# A nanobody against a cupin family protein, change by change

The starting design is a nanobody (VHH) that sits across a helix of its target, a quercetin dioxygenase-like cupin family protein from Actinomycetes, and reaches the neighbouring strands and loops.

Target sequence: MTDRMSPLDLRTAVGELMARAAAAGGRASRVVHAAPDHGFTQLLLALVADRELSDHENPGEALLHILSGRVRLTAGVDEWELLADQHLVIPRRRHRLLALEDSTVLLTIVKGRS

Starting design: QVQLQESGGGLVQPGGSLRLSCAASGFTLSRYTMYWVRQAPEKGLEWVSTISGKRGETYYADSVKGRFTVSRDNAKNTLYLQMNSLKPEDAAQYYCAKTASSRDGGYFQYRGQGTQVTVSS

The predicted pose of the binder on its target:
Amino acid sequence: MTDRMSPLDLRTAVGELMARAAAAGGRASRVVHAAPDHGFTQLLLALVADRELSDHENPGEALLHILSGRVRLTAGVDEWELLADQHLVIPRRRHRLLALEDSTVLLTIVKGRS
Amino acid sequence: QVQLQESGGGLVQPGGSLRLSCAASGFTLSRYTMYWVRQAPEKGLEWVSTISGKRGETYYADSVKGRFTVSRDNAKNTLYLQMNSLKPEDAAQYYCAKTASSRDGGYFQYRGQGTQVTVSS
Repeated sequence: MTDRMSPLDLRTAVGELMARAAAAGGRASRVVHAAPDHGFTQLLLALVADRELSDHENPGEALLHILSGRVRLTAGVDEWELLADQHLVIPRRRHRLLALEDSTVLLTIVKGRS
Repeated sequence: QVQLQESGGGLVQPGGSLRLSCAASGFTLSRYTMYWVRQAPEKGLEWVSTISGKRGETYYADSVKGRFTVSRDNAKNTLYLQMNSLKPEDAAQYYCAKTASSRDGGYFQYRGQGTQVTVSS
């Protein structure tokens, strides 16, 4: 049985990705799952404190799960402060994500919906 | 001014234990994610362990998981690394580290001078 069939240990992956972000540029990502066509994409994203992902809009439904740290999601006048183990369905409009401390999140994006 | 000073290294036999300390000044340690990294001769820096700022959640490299424990004493503004069951491959200069925010001119890791851990019979 290969490692590709084993469960992914997210706590180890979080630690590795946070360290990678800290060592180079303040941001790192890792694809957990990707489908090239209609399906979903999951990625881990690590941001050092005060790093921000600029305003953008996802192509479909997106889910945000905080694995470590603390972030703020902003969409227009609405804001959500999220801690580890919290989950939010991301609004289907332009939003930005700010790391309030060194953070790692799991993003799931379901493609093919309008 | 951010300063970090590591201590507690030394010579130990395989299977032995050491506790490293990292005294921090110029910032409140518990507000920031802190990292332990190590460097053996002619090798790059290797990540060892992380403790997150607000929640204090801990993360470990696979090579040290189950043997090392990161912790902090917020009253003393000090980070610790308890190292048990030491192996020859753990021999290295150990550093504690902190990221800089983008507001401070980039994503530089602050670290001290390090403390040497030597494992030999």

All structures and binding outcomes here come from computation, and none has been measured. Numbering is sequential along each chain rather than by an antibody scheme.

Binder Tyr35, Trp47 and Tyr59 lie against the helix, while binder Tyr35 and Thr99 hydrogen-bond to target Asp102. Binder Arg55 and Lys65 form salt bridges with target Asp85 and Asp9, respectively. Each step changes the best binder so far, called the reference, and is judged against it.

## Step 1: Lys54Arg and Arg103Lys

In CDR2, Lys54 rests on target Leu83, makes a backbone hydrogen bond to target Glu101 and lies near the like charge of target Arg70. Arg103, in CDR3, has no lasting contact.

The modelled interface improves, and this variant becomes the reference. Arg54 only grazes target Glu101 and Lys103 stays free, while binder Tyr35 and Tyr107 gain packing on target Met18 and Ala22, respectively. Reduced repulsion may help, but neither change is tested alone.

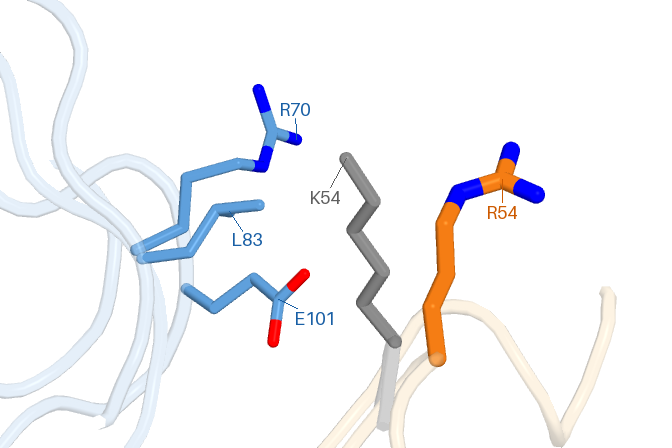
Lys54Arg beside target Arg70, Leu83 and Glu101, with the old side chain gray, the new one orange and target residues blue. Throughout, dashed lines are the polar contacts of just the one model drawn; the text goes by what most predictions agree on, which may be fewer bonds.

## Step 2: Arg55Gly and Thr58Val

Arg55 packs against target Ala84 and pairs with target Asp85. The backbone of Thr58, also in CDR2, hydrogen-bonds to target Arg11.

Predicted binding is reduced, so the reference stands. Gly55 makes no stable contact, and Val58 merely brushes target Arg11. Losing the salt bridge, the hydrogen bond or both is the likely cost.

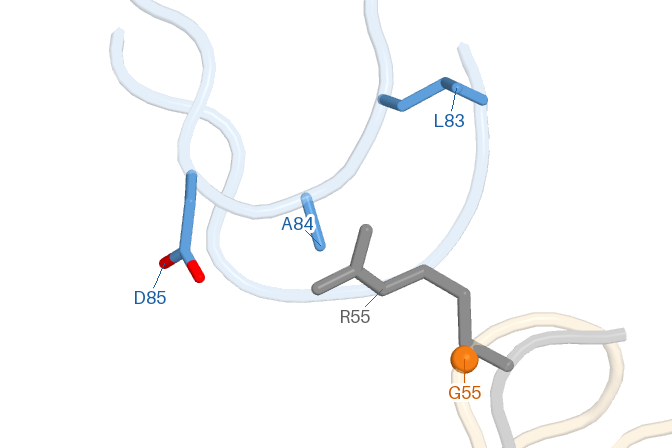
Arg55Gly with target Leu83, Ala84 and Asp85.

## Step 3: Tyr35Arg and Arg55Ser

Tyr35, in CDR1, lies on target Met18 and Ala22 and bonds to target Asp102. Arg55 holds its salt bridge to target Asp85.

This is a far poorer predicted binder and is discarded. It cannot be placed reliably on the target, so its contacts are unknown. Arginine may suit the nonpolar helix face badly, and serine cannot form a salt bridge.

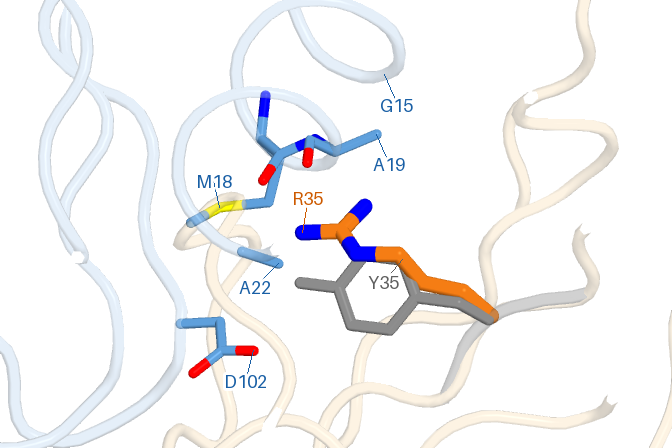
Tyr35Arg, laid onto the earlier design's pose, with target Gly15, Met18, Ala19, Ala22 and Asp102.

## Step 4: Glu57Thr and Thr99Val

Glu57, in CDR2, sits near another negative charge, target Asp85. Thr99, in CDR3, touches target Ala22 and Val48 and hydrogen-bonds to target Asp102.

The modelled interface deteriorates sharply, and both changes are dropped. No dependable pose emerges. Valine has threonine's shape without its hydroxyl, so a lost bond to target Asp102 is a plausible cause, though Glu57Thr may contribute.

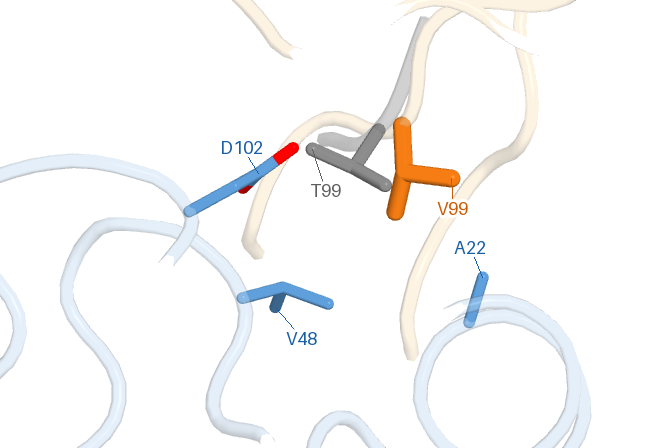
Thr99Val with target Ala22, Val48 and Asp102.

## Step 5: Tyr59Leu and Phe108Val

Tyr59, in CDR2, covers target Arg11, Val14 and Gly15 and hydrogen-bonds to target Ser68. Phe108, in CDR3, rests on target Ala22 and Ala23, with a backbone-to-backbone bond to the former.

The modelled interaction gets much weaker, leaving the reference in place. Both new side chains are smaller, but without a trustworthy pose the loss cannot be traced to either.

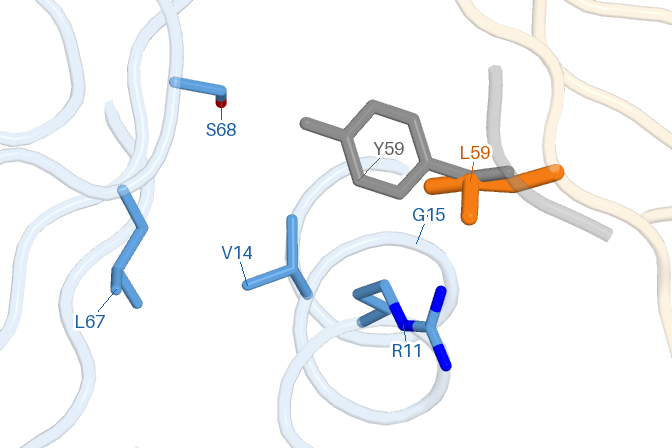
Tyr59Leu with target Arg11, Val14, Gly15, Leu67 and Ser68.

## Step 6: Thr99Val and Gly106Tyr

Thr99 links target Ala22, Val48 and Asp102, while Gly106, in CDR3, just reaches target Ala24.

Predicted binding is greatly reduced, and the pair is set aside. The binder's placement is uncertain. The missing hydroxyl is again a suspect, and a bulky ring replacing glycine could also disturb the loop.

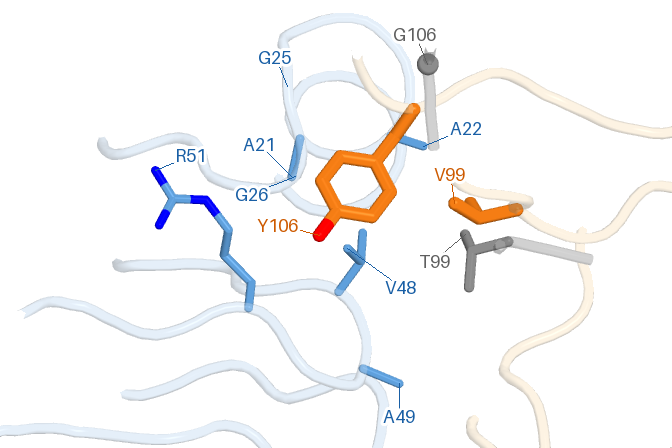
Gly106Tyr and Thr99Val with target residues including Ala22, Gly25, Val48 and Arg51.

## Step 7: Thr58Pro

Thr58 meets the target through a backbone hydrogen bond to target Arg11.

The variant is a poorer predicted binder and is not kept. Pro58 retains the bond. Binder Ser102 gains bonds to the backbone of target Ala49, Asp50 and Arg51, while binder Tyr107 loses its packing on target Ala22. These contacts do not readily explain the decline.

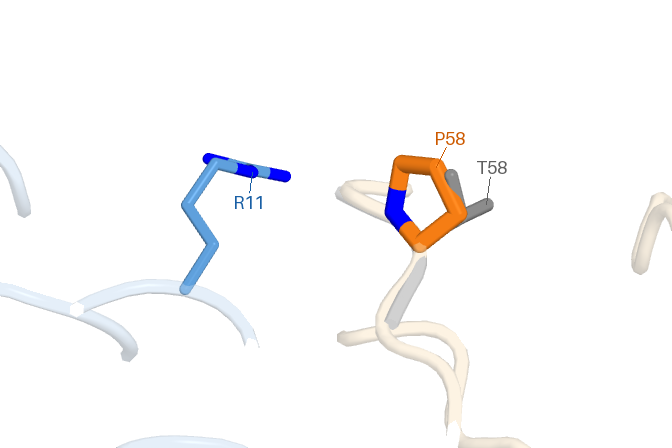
Thr58Pro with target Arg11.

## Step 8: Arg54Tyr and Thr99Val

Arg54 lightly touches target Glu101, and Thr99 bonds to target Asp102 while packing on target Ala22 and Val48.

The modelled interface deteriorates, so neither change is retained. Tyr54 reaches target Leu83 and makes a backbone bond to target Glu101. Val99 keeps the packing but loses the hydrogen bond, and binder Tyr107 and Phe108 each lose a contact with target Ala22. This again suggests a role for the Thr99 hydroxyl without isolating it.

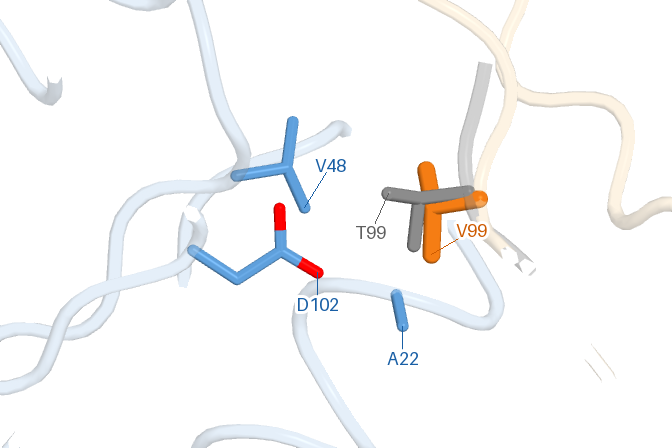
Thr99Val beside target Ala22, Val48 and Asp102.

## Step 9: Arg54Lys and Ala100Leu

Both old residues make only glancing contacts, Arg54 with target Glu101 and Ala100, in CDR3, with target Val48.

A much weaker modelled interaction rules out the pair, and no pose is convincing. Lysine is accommodated in the starting design, so crowding by the larger Leu100 is a reasonable but unproven explanation.

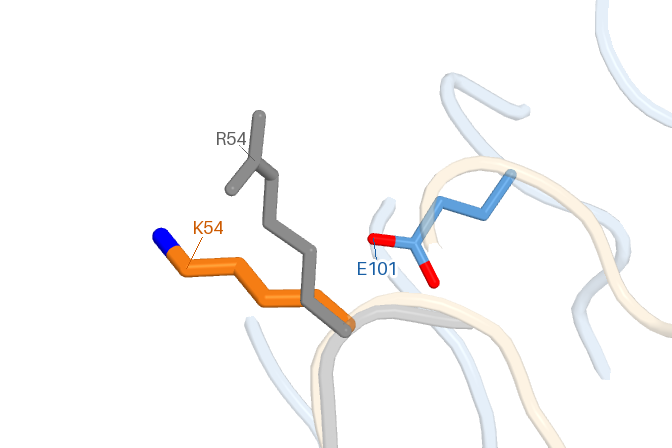
Arg54Lys, laid onto the earlier design's pose, with target Glu101.

## Step 10: Tyr107His

Tyr107, in CDR3, lies against target Ala22 and Gly25, near the end of the helix.

Predicted binding is improved, and His107 joins the reference. It keeps the contact with target Gly25, and binder Ser102 gains hydrogen bonds to the backbone of target Val48 and Ala49, although binder Arg55 and Phe108 lose some packing. The smaller ring may let CDR3 settle against that target loop.

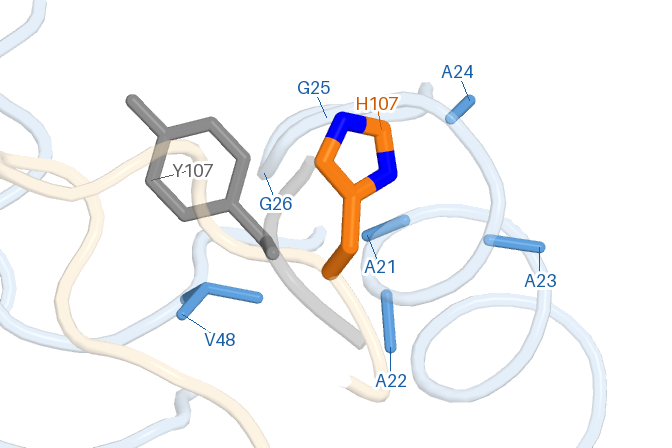
Tyr107His with target Ala21 through Gly26 and Val48.

## Step 11: Tyr35Ile and Thr99Asn

Both old residues hydrogen-bond to target Asp102. Tyr35 also touches target Met18, and Thr99 touches target Ala22 and Val48.

The result is a far poorer predicted binder with no reliable placement, and the reference stays. Isoleucine lacks a hydroxyl and asparagine has a different geometry from threonine, so both bonds may be compromised.

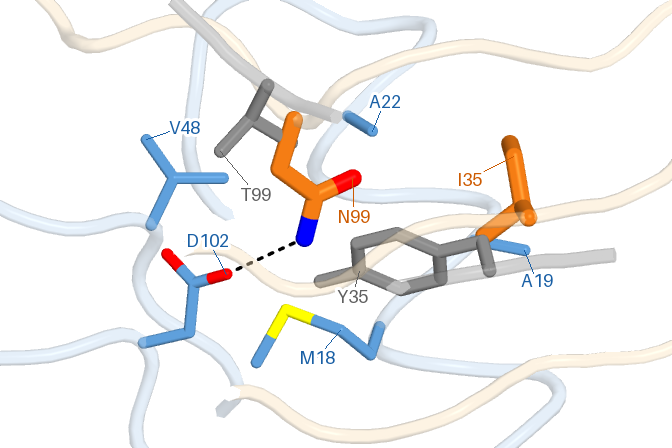
Thr99Asn and Tyr35Ile with target Met18, Ala19, Ala22, Val48 and Asp102.

## Step 12: Ser102Val and Gly106Tyr

Binder Ser102 bonds to the backbone of target Val48, Ala49 and Arg51. Gly106 skims the end of the target helix and target Val48.

The modelled interaction gets weaker, and the changes are dropped. Val102 has no persistent contact, while Tyr106 only brushes target Ala22 and Ala23. Serine's lost bonds may matter, as may the bulk added in place of glycine.

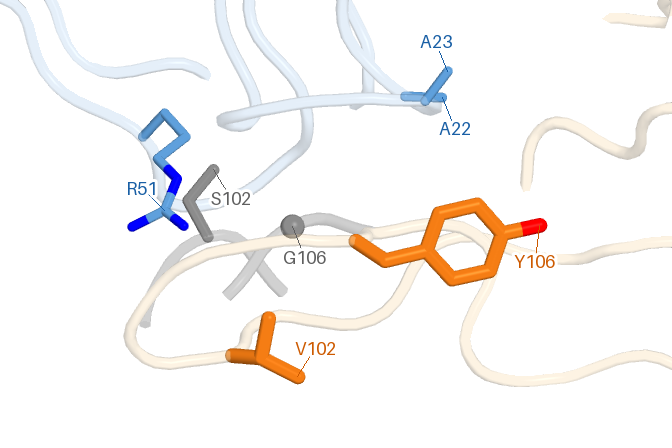
Ser102Val and Gly106Tyr, with the old binder laid onto the new pose, near target Ala22, Ala23 and Arg51.

## Step 13: Tyr59Leu

Tyr59 still spans target Arg11, Val14 and Gly15 and bonds to target Ser68.

Predicted binding is essentially unchanged, and the reference keeps tyrosine. Leu59 packs only on target Arg11. New contacts, from binder Glu57 to target Ala84 and binder His107 to target Ala22, may compensate. This points toward Phe108Val, or the combination, as the problem in step 5, though the reference there differs.

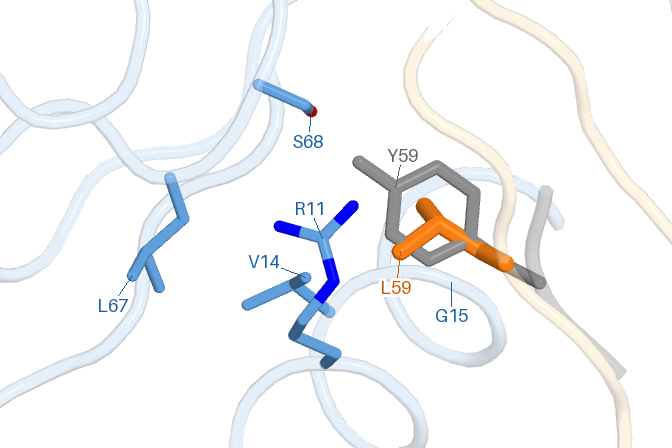
Tyr59Leu beside target Arg11, Val14, Gly15, Leu67 and Ser68.

## Step 14: Gly53Ala and Ser101Lys

Gly53, in CDR2, has no stable contact in this reference. Binder Ser101, in CDR3, hydrogen-bonds to target Asp50.

The modelled interface improves, and both changes are carried forward. Ala53 packs on target Glu101, which now forms a salt bridge with binder Arg54, and binder Tyr35 regains target Ala22. Lys101 scarcely reaches target Asp50, and binder Ser102 loses its bonds to target Val48 and Ala49. A better CDR2 fit may outweigh those losses, but the two changes cannot be separated.

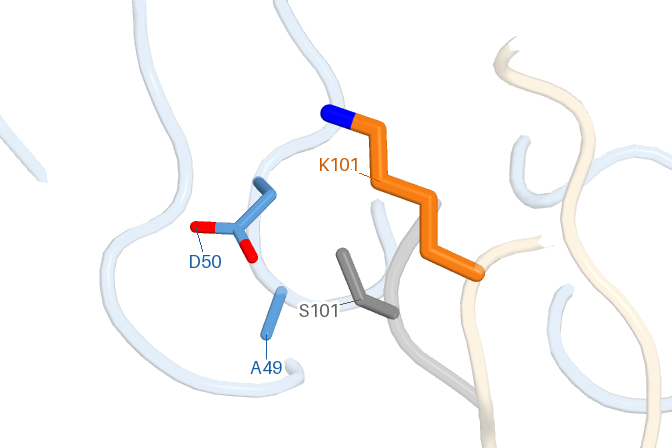
Ser101Lys with target Ala49 and Asp50.

## Step 15: Tyr35Phe and Arg54Lys

Tyr35 covers target Met18, Ala19 and Ala22 and bonds to target Asp102. Arg54 pairs with target Glu101, close to target Arg70.

Predicted binding is reduced, so the reference holds. Phe35 preserves the packing without the hydrogen bond, although binder Thr33 gains one to target Asp102. Lys54 makes no lasting contact, and binder Arg55 also loses its salt bridge. The missing hydroxyl and the lost charge pairs could each contribute.

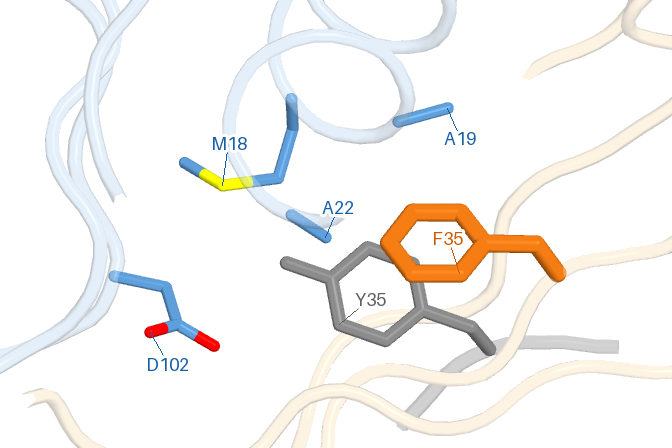
Tyr35Phe with target Met18, Ala19, Ala22 and Asp102.

## Step 16: Tyr59Met and Phe108Trp

Tyr59 contacts target Arg11, Val14, Gly15 and Ser68, whereas Phe108 now only grazes target Ala22.

The modelled interface deteriorates, and neither change is adopted. Met59 touches just target Gly15, while Trp108 packs on target Ala19 and Ala22. Since leucine is tolerated at position 59, losing the tyrosine ring is not a sufficient explanation, and the cause remains open.

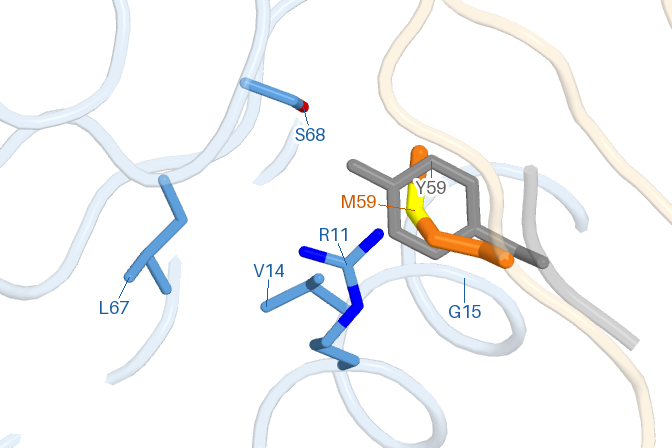
Tyr59Met with target Arg11, Val14, Gly15, Leu67 and Ser68.

## The final design and what the target wants

The best of the series is the step 14 variant, carrying Gly53Ala, Lys54Arg, Ser101Lys, Arg103Lys and Tyr107His. It is a far better predicted binder than the start, and its interface is modelled with moderate confidence.

Final design: QVQLQESGGGLVQPGGSLRLSCAASGFTLSRYTMYWVRQAPEKGLEWVSTISARRGETYYADSVKGRFTVSRDNAKNTLYLQMNSLKPEDAAQYYCAKTAKSKDGGHFQYRGQGTQVTVSS

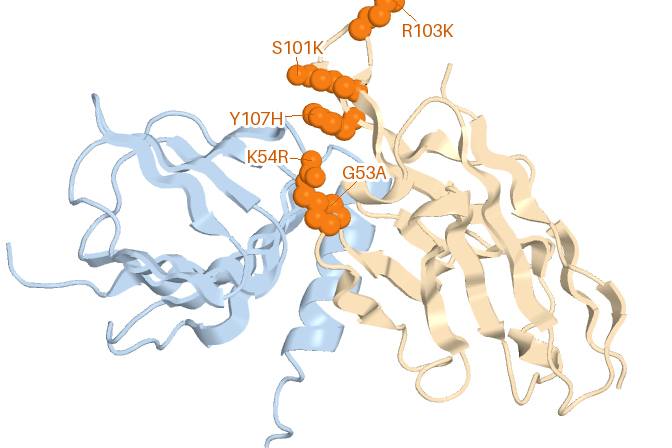
The final complex, with the target pale blue, the binder pale orange and side chains that differ from the start as orange spheres.

The predictions favor a binder that covers the target helix and offers hydroxyl groups to target Asp102, as binder Tyr35 and Thr99 do. Every variant replacing either fares worse, though always alongside a second change. Binder Trp47 and Tyr59 extend the helix contact, with leucine tolerated at 59. Binder Trp47 and Lys65, which pairs with target Asp9, are never varied.

In CDR2, the favored arrangement is a small Ala53 against target Glu101, with Arg54 and Arg55 pairing with target Glu101 and Asp85. Binder Glu57 and the Thr58 backbone hold target Arg11. In CDR3, histidine is favored over tyrosine at 107.

The predictions argue against proline at binder position 58. On the weaker evidence of paired changes, they also discourage bulky side chains at 100 and 106, valine at 102 or 108, and removing either CDR2 arginine.